# Fitting a nanobody to a DUF1330 protein

An arginine on a helix marks one edge of this site, its positive charge set among small helical side chains, a strand phenylalanine and an acidic loop. The target is a DUF1330 domain-containing protein from a Dehalococcoidia bacterium, possibly just one domain of it, and the binder is a nanobody. Every structure and every verdict on binding here comes from computation, not measurement.

Target sequence: MAAYVLAQGRVEDREKLNQYLAGAGATLAPHNAKVLAFTEDPEVVEGEVPNNRFVLIEFPDVEMARAWYNSDGYAAVRGLRIESTPGTLVILEGMG

Starting nanobody: EVKLVESGGGLVQPGGSLRLSCAASGSDSGMAIMGWYRQTPGKQRDLVADIIYRGGTYYGDSVKGRFTISRDNTKNTVYLQMNSLKPEDTAVYYCYGVNHGLLFYWGQGTQVTVSS

Structure prediction before any mutation:
């Protein structure tokens, strides 16, 4: 059953975010991840949204999404995202 | 493989202008982000400007108001219009891109020299 990582935050340090981007994308392929959507200008249809950066990534299952997040490759760079772009990262199990 | 090719560098007098361009080609060459870094001897690379496929632009403080970034998505090309150039802008300018799969690519660099 597919799993989805939804990451969102507000970009506060562009330089540090770009350091993250330089290393983060290459961590996805070993876990069979697929980037489904990326924006820094979401259309707000309803409510107040403090975040301006959204990424949606599909994984084969929850175990693979967890393995990616905790992988050595991602661990080496994930602090750059957290520091530069405060927000949330959640794993959503798909319904099939 | 994605390939980034810069052009437009050169020698210019203080107060002059240059326009850099960088074209992305190859498989998966659509770019979510394109932009420019620069590096002077003995210093780290600095982010100069970047532009999102749909969205805003970013400019480093030292170039804001003087440099303008733009892109032509039909050509997978980013441009940097550099006006009111100063000796401090002398550097190797590197194009970079992040594709829609979030993979990061560098160009080879182009020299910009601002000197009388």
């Amino acid at each position: 059953m597919a799993a989805y990582v939804l990451a969102q935050g507000r970009v506060e340090d562009r330089e540090k975010l770009n350091q993250y981007l330089a290393g983060a994308g290459a961590t996805l392929a070993p876990h069979n991840a697929k980037v489904l959507a990326f924006t820094e200008d979401p259309e707000v249809v309803e409510g107040e949204v403090p975040n301006n950066r959204f990424v949606l990534i599909e994984f084969p299952d929850v175990e693979m999404a967890r393995a990616w997040y905790n992988s050595d490759g991602y661990a080496a760079v994930r602090g750059l995202r957290i520091e530069s772009t405060p927000g949330t990262l959640v794993i959503l199990e798909g319904m099939g | 493989e994605v390939k980034l090719v810069e052009s437009g560098g050169g020698l210019v007098q203080p107060g002059g202008s240059l326009r850099l361009s960088c074209a992305a080609s190859g498989s998966d060459s659509g770019m979510a982000i394109m932009g420019w870094y620069r590096q002077t001897p003995g210093k780290q690379r600095d982010l100069v400007a970047d532009i999102i496929y749909r969205g805003g632009t970013y400019y480093g403080d030292s170039v804001k108001g003087r440099f303008t970034i733009s892109r032509d998505n039909t050509k997978n090309t980013v441009y940097l219009q550099m006006n009111s150039l100063k000796p401090e802008d002398t550097a190797v300018y590197y194009c970079y891109g992040v594709n829609h799969g979030l993979l990061f690519y560098w160009g080879q660099g182009t020299q910009v020299t601002v000197s009388s």

Numbering runs sequentially along each chain and follows no antibody scheme. At the start, the binder's CDR1 rests on target F38, its CDR2 reaches target R14, N18 and E40, and its CDR3 lies across target residues from N18 to F38. Binder framework residue L47 leans on target R14 and E15.

Substitutions are always in the binder. Each variant is built from and compared with the reference, the best design so far.

## 1. L103→Y

Problem: In CDR3, L103 rests against target G25 and A26. What does L103→Y do?

Solution: Predicted binding is reduced. Tyrosine keeps the contact with target G25 but loses A26. Glycine and alanine leave a helix surface with little relief, which leucine may fit better than a rigid ring does. The starting design remains the reference.

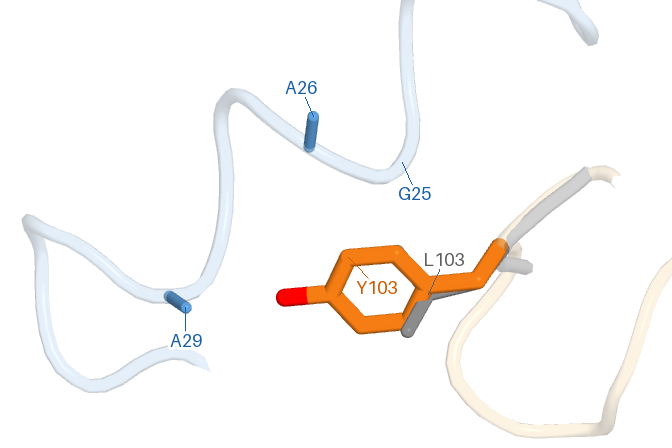
L103→Y near target G25, A26 and A29, with the old side chain gray, the new one orange and target residues blue. Each close-up shows one of several predicted models, with close polar atoms joined by dashes; some don't hold up in repeat predictions, and the text doesn't count them.

## 2. Y58→I, G101→M

Problem: Y58 in CDR2 lies against target R14, and G101 in CDR3 grazes target L28 and V35. How does a variant with Y58→I and G101→M fare?

Solution: Computed binding goes down sharply, and the binder cannot be placed reliably, so there are no new contacts to read. Losing the ring beside the arginine or crowding the CDR3 loop could each be responsible.

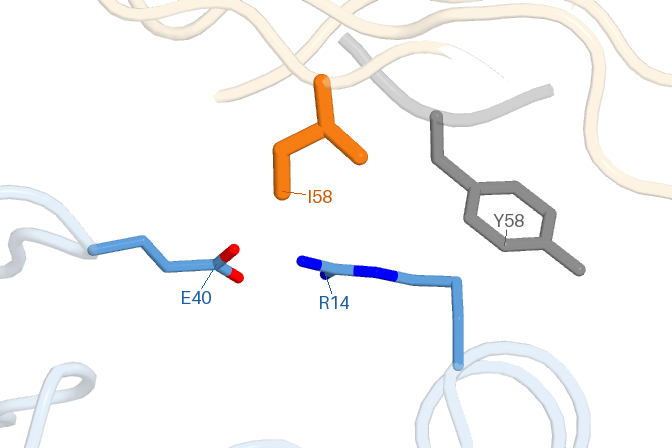
Y58→I with target R14 and E40.

## 3. G56→S

Problem: G56 in CDR2 has no lasting contact with the target. What follows from G56→S?

Solution: Predicted binding is essentially unchanged. Serine forms a hydrogen bond with target D41, but such a bond may only replace those both groups make with water. The reference keeps its glycine.

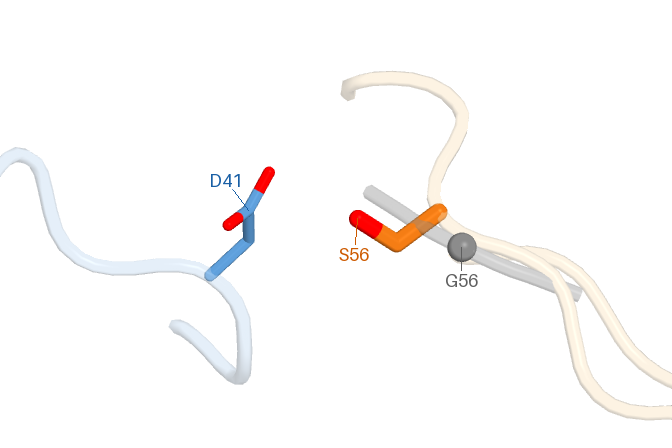
G56→S with target D41.

## 4. G55→F, Y58→F

Problem: In CDR2, G55 makes no consistent target contact, while Y58 meets target R14. What is the effect of G55→F with Y58→F?

Solution: Computed binding goes down. F55 settles against target T39 and D41, and F58 still meets R14, so lost packing is not the evident cause. The cost could lie in the missing tyrosine hydroxyl, or in a greasy ring beside an acidic loop.

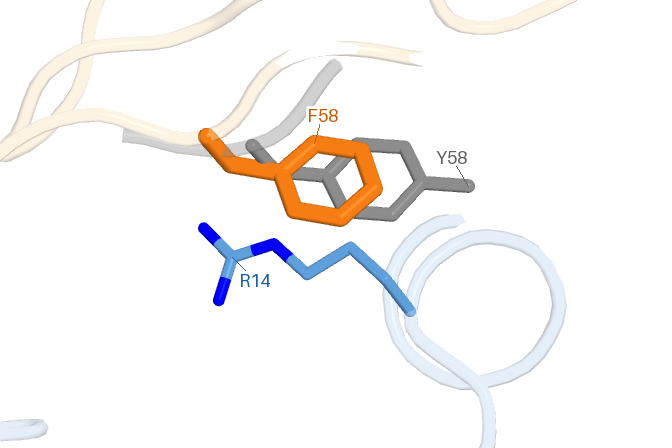
Y58→F with target R14.

## 5. I52→D, Y58→V

Problem: CDR2 residues I52 and Y58 sit against target E40 and R14, respectively. What happens with I52→D and Y58→V?

Solution: Predicted binding is greatly reduced. D52 only brushes target E40 and D41, V58 hardly reaches R14, and binder D50 loses its hydrogen bond to target N18. Aspartate brings negative charge toward an acidic loop, and valine offers arginine no broad face. Both plausibly hurt.

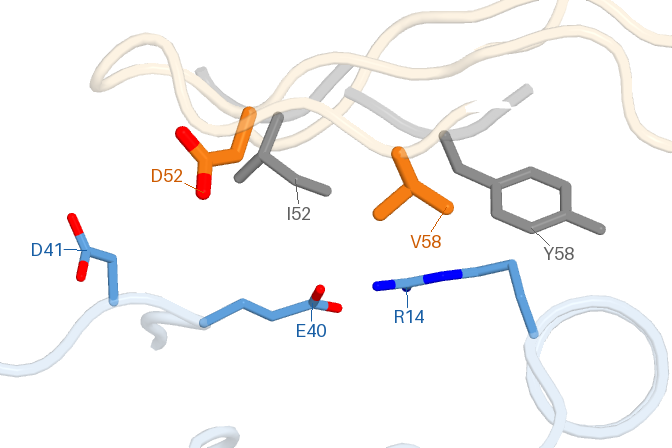
I52→D and Y58→V with target R14, E40 and D41.

## 6. D50→M, G55→E, G101→R, F104→Y

Problem: D50 in CDR2 forms a salt bridge with target R14 and a hydrogen bond with N18. G55 has no regular partner, G101 skims target L28 and V35, and CDR3's F104 covers target L21 and A22. What comes of D50→M, G55→E, G101→R and F104→Y?

Solution: Computed binding goes down steeply. The binder shifts position, and M50 touches target R14 without either polar bond. E55 hydrogen-bonds to target T39 and the backbone of E40 and D41, R101 makes only glancing contact, and Y104 covers the same pair as before. Losing the bonds of D50 is a likely cause, though it is not tested alone.

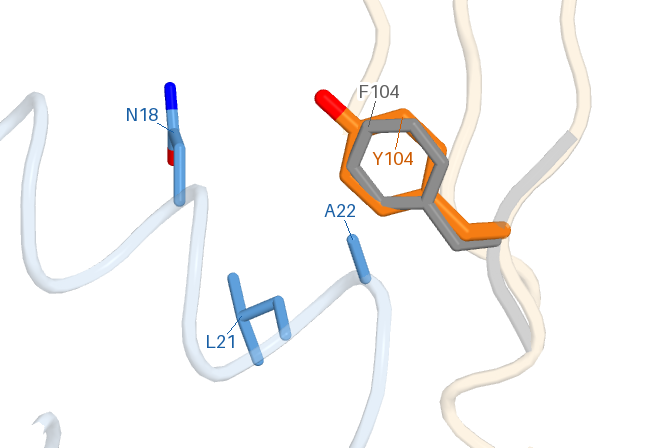
F104→Y with target N18, L21 and A22.

## 7. L103→F

Problem: L103 lies on target G25 and A26. How does L103→F, a ring without a hydroxyl, compare?

Solution: Predicted binding is reduced by a wide margin. Phenylalanine touches both target residues, so the contacts do not explain the drop. Together with the tyrosine result, this suggests that aromatic shape suits position 103 poorly.

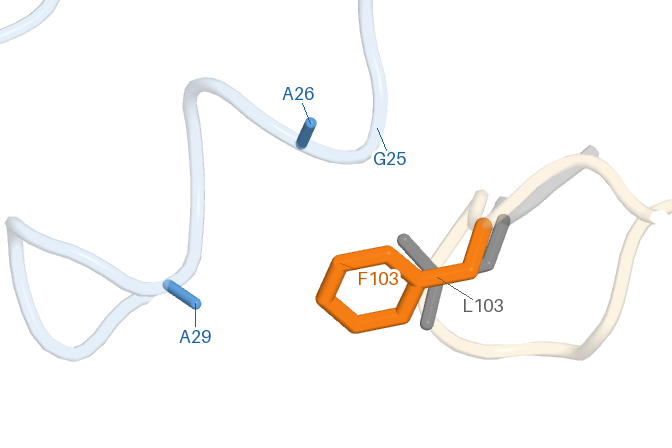
L103→F with target G25, A26 and A29.

## 8. D50→E, G55→A, L103→Y, F104→L

Problem: D50 bonds to target R14 and N18, G55 has no stable contact, and L103 and F104 cover target L21, A22, G25 and A26. What do D50→E, G55→A, L103→Y and F104→L do together?

Solution: Computed binding goes far down, and no trustworthy arrangement of the complex emerges. L103→Y is unfavorable alone and probably contributes, but the shares of the others are unknown.

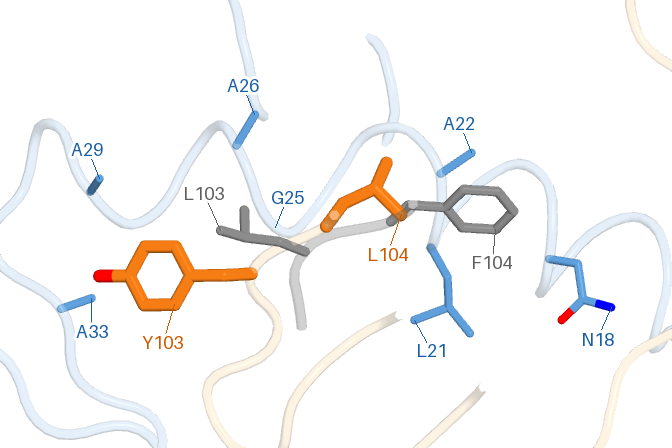
F104→L and L103→Y with target L21, A22, G25, A26 and their neighbors.

## 9. I33→Q, R54→M, Y58→Q, F104→M

Problem: I33 in CDR1 touches target F38, and R54 in CDR2 brushes target D41. Y58 meets target R14, and F104 covers target L21 and A22. What results from I33→Q, R54→M, Y58→Q and F104→M?

Solution: There is a large reduction in predicted binding. Q33 hydrogen-bonds to target N18 and Q58 to target R14, while M104 spans target N18, L21 and A22. M54 has no lasting contact, and binder D46 comes close to the like charge of target E15. The new hydrogen bonds may not repay that repulsion and the loss of nonpolar surface.

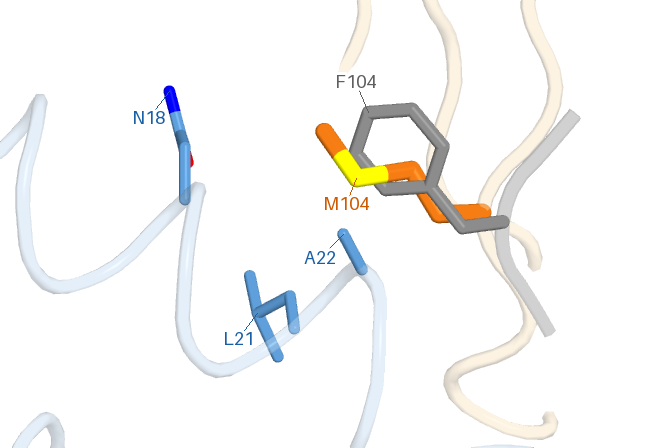
F104→M with target N18, L21 and A22.

## 10. L103→K, F104→M

Problem: L103 rests on target G25 and A26, and F104 on target L21 and A22. How does CDR3 respond to L103→K and F104→M?

Solution: Predicted binding is reduced. M104 preserves the contacts of phenylalanine, whereas K103 no longer holds on to the target. Lysine is the likelier culprit, since this patch offers its charge no partner.

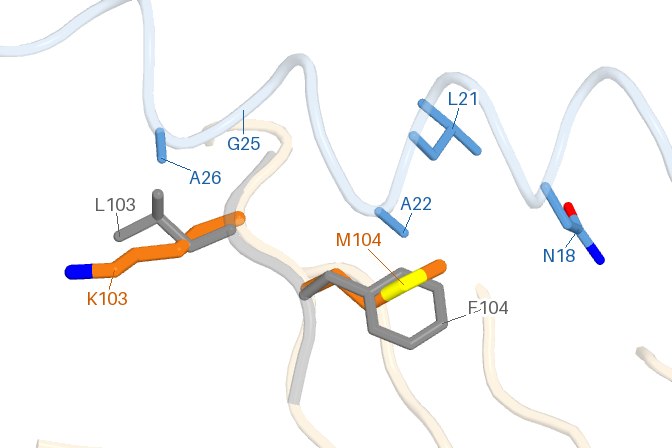
F104→M and L103→K with target N18, L21, A22, G25 and A26.

## 11. D50→E, Y58→W, H100→V, F104→M

Problem: D50 bonds to target R14 and N18, Y58 meets R14, CDR3's H100 grazes target V35, and F104 covers target L21 and A22. What is expected from D50→E, Y58→W, H100→V and F104→M?

Solution: Computed binding goes down. W58, V100 and M104 retain their predecessors' contacts. E50 keeps both polar bonds and presses against target R14, but its longer chain also brings it near target E40. That repulsion may account for part of the loss.

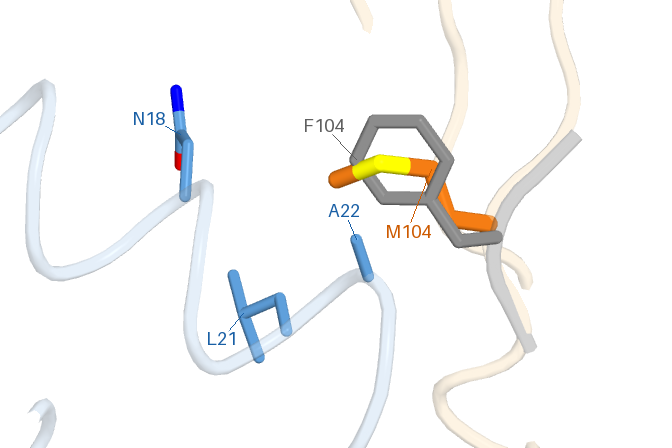
F104→M with target N18, L21 and A22.

## 12. A32→E

Problem: A32 in CDR1 sits against target F38. What does A32→E change?

Solution: Predicted binding is improved, and this variant becomes the reference. Glutamate touches the same target residue, so the contacts leave the gain unexplained. Its methylene groups may cover more of the ring while its charged tip stays in water.

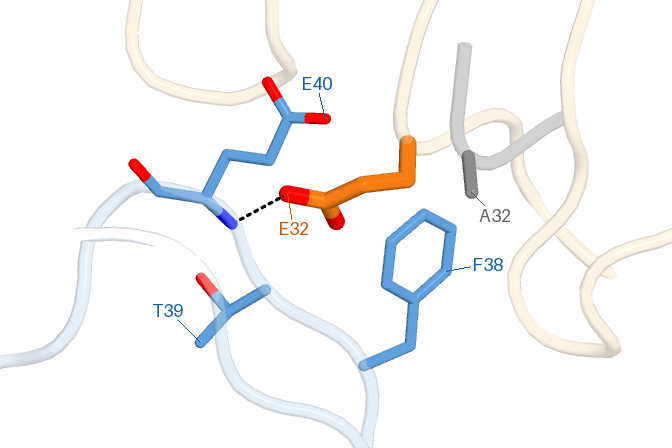
A32→E with target F38, T39 and E40.

## 13. G30→N, E32→A, I52→G, H100→W

Problem: G30 in CDR1 has no steady partner, E32 meets target F38, I52 meets target E40, and H100 skims target V35 and F38. Where do G30→N, E32→A, I52→G and H100→W lead?

Solution: Computed binding is about level, so the reference stands. N30 and G52 have no lasting contacts, A32 and W100 both lie against target F38, and binder R54 gains a salt bridge with target D41. The new ring contact and salt bridge may offset giving up E32 and I52.

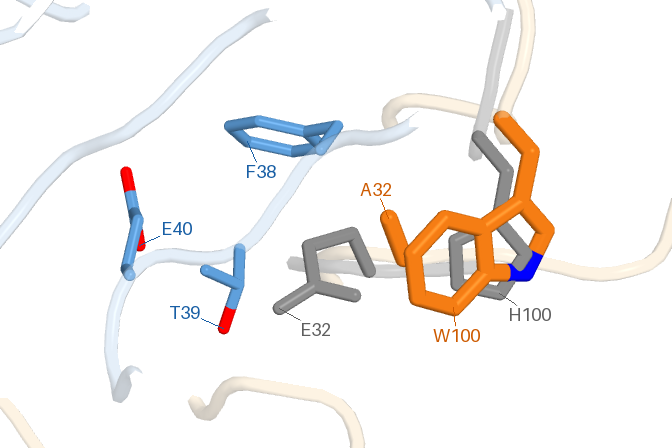
E32→A and H100→W with target F38, T39 and E40.

## 14. H100→Y, G101→N

Problem: H100 lightly touches target V35 and F38, and G101 does the same with target L28 and V35. What is the outcome of H100→Y with G101→N?

Solution: Computed binding goes up, and both substitutions join E32 in the reference. Y100 rests on target F38, while N101 stays peripheral. Binder E32 now reaches target T39, and binder R54 forms a salt bridge with target D41. Ring-to-ring packing plausibly helps seat the neighboring loops, though neither substitution is isolated.

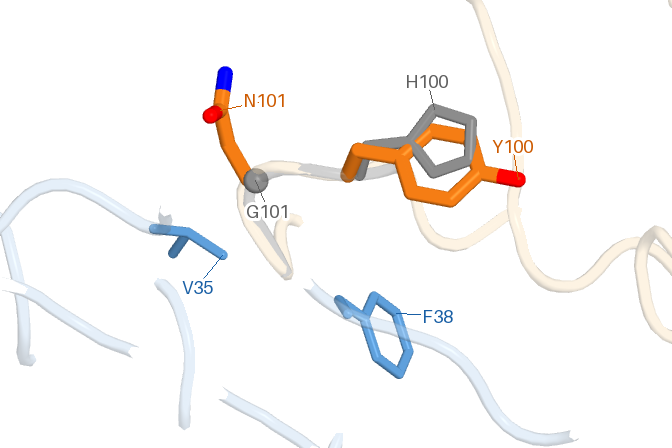
H100→Y and G101→N with target V35 and F38.

## 15. I33→L, G56→T, L102→I, F104→M

Problem: In this reference, I33 touches target E40 and G56 has no regular contact. CDR3's L102 lies on target V35 and F38, and F104 on target L21 and A22. How do I33→L, G56→T, L102→I and F104→M perform?

Solution: Predicted binding is improved, and all four are carried forward. I102 keeps the contacts of leucine, adds target G25 and forms a backbone-to-backbone hydrogen bond with it. L33 brushes target R14, N18 and L21, T56 has no lasting contact, and M104 covers the same pair as before. Isoleucine's branching near the backbone may position the loop for the new bond, but the gain belongs to the set.

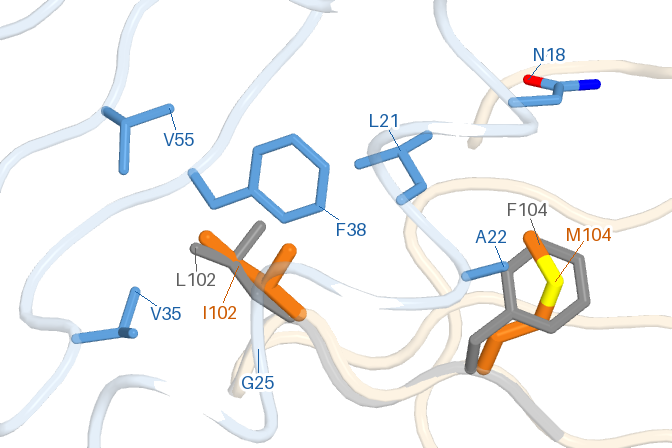
L102→I and F104→M with target L21, A22, G25, V35, F38 and nearby residues.

## 16. L33→H, I52→L, R54→S, Y96→F

Problem: L33 grazes target R14, N18 and L21, and I52 lies against target E40 and D41. R54 meets D41 through packing, a salt bridge and a hydrogen bond to its backbone, while CDR3's Y96 hydrogen-bonds to target N18. What do L33→H, I52→L, R54→S and Y96→F bring?

Solution: Computed binding goes down, and the reference is kept. S54 hydrogen-bonds to target D41 but cannot form a salt bridge, and F96 touches target N18 with no hydroxyl to bond to it. L52 loses target D41, and H33 makes only light contact. Binder M104 gains target N18, but Y100 leaves target F38 and E32 nears the like charge of target E40. The loss is probably shared among these changes.

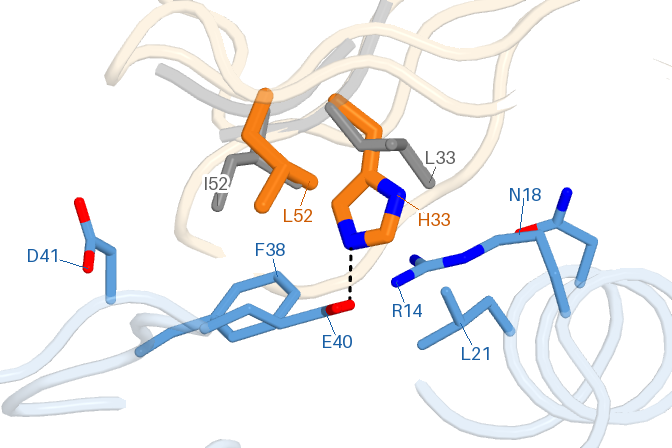
L33→H and I52→L with target R14, N18, L21, F38, E40 and D41.

## 17. I52→F, I102→L

Problem: I52 rests on target E40 and D41. I102 touches target G25, V35 and F38 and bonds to the backbone of G25. What happens with I52→F and I102→L?

Solution: Predicted binding is strongly reduced, and neither is kept. L102 loses target G25, including the hydrogen bond, and F52 trades target D41 for F38. Binder E32 loses target T39 and its hydrogen bond to the backbone of E40, and binder D50 no longer packs against target R14. The bulky ring may displace its neighbors just as the CDR3 tip loosens.

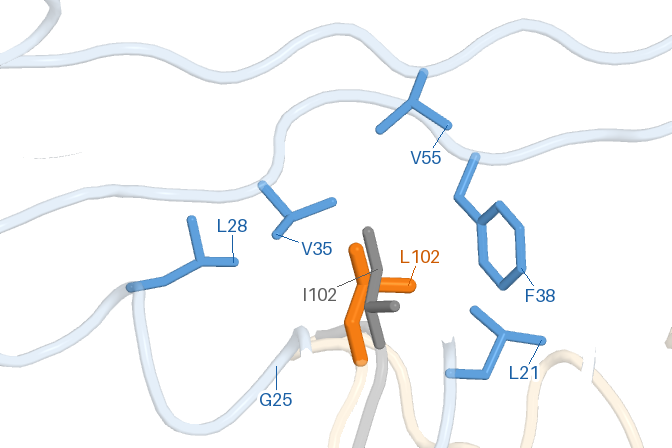
I102→L with target L21, G25, L28, V35, F38 and V55.

## The resulting design

The best design is variant 15, which carries A32→E, I33→L, G56→T, H100→Y, G101→N, L102→I and F104→M. Its predicted binding is greatly improved over the start, and its interface is modelled with confidence.

Final nanobody: EVKLVESGGGLVQPGGSLRLSCAASGSDSGMELMGWYRQTPGKQRDLVADIIYRGTTYYGDSVKGRFTISRDNTKNTVYLQMNSLKPEDTAVYYCYGVNYNILMYWGQGTQVTVSS

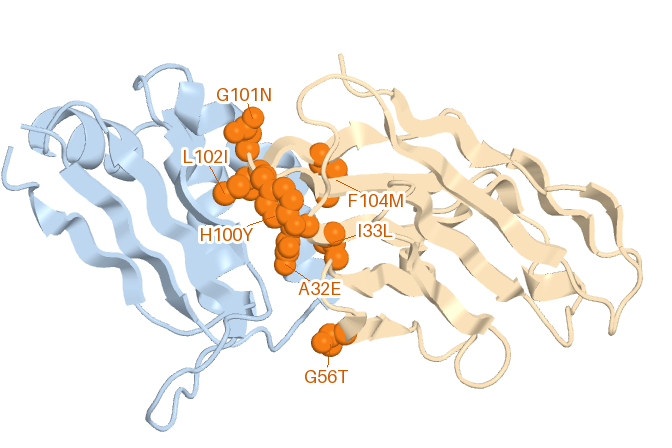
The whole final complex, with the target pale blue, the binder pale orange and side chains that differ from the start as orange spheres.

## What this target wants

Around target R14, E15 and N18, the predictions favor a short acidic side chain at binder position 50 and tyrosine at 58, which lies against R14 and hydrogen-bonds to E15. Binder L47 adds packing, while Y37 and Y96 offer hydroxyls to target N18. Every variant replacing D50 or Y58 has reduced predicted binding, though each also changes something else.

Along the target's helix and strand, they favor close, mostly nonpolar packing. Binder E32, V98, Y100 and I102 surround target F38, and I102 also bonds to the backbone of target G25. Binder L103 rests on G25, and methionine or phenylalanine at 104 covers target L21 and A22.

At the target's acidic loop, they favor isoleucine at binder position 52 against E40 and D41, with arginine at 54 for the salt bridge to D41.

They argue most directly against aromatic rings at binder position 103. More tentatively, they disfavor lysine there, aspartate or phenylalanine at 52, and carboxylates that approach those of target E15 or E40. An added hydrogen bond or contact does not by itself ensure better predicted binding.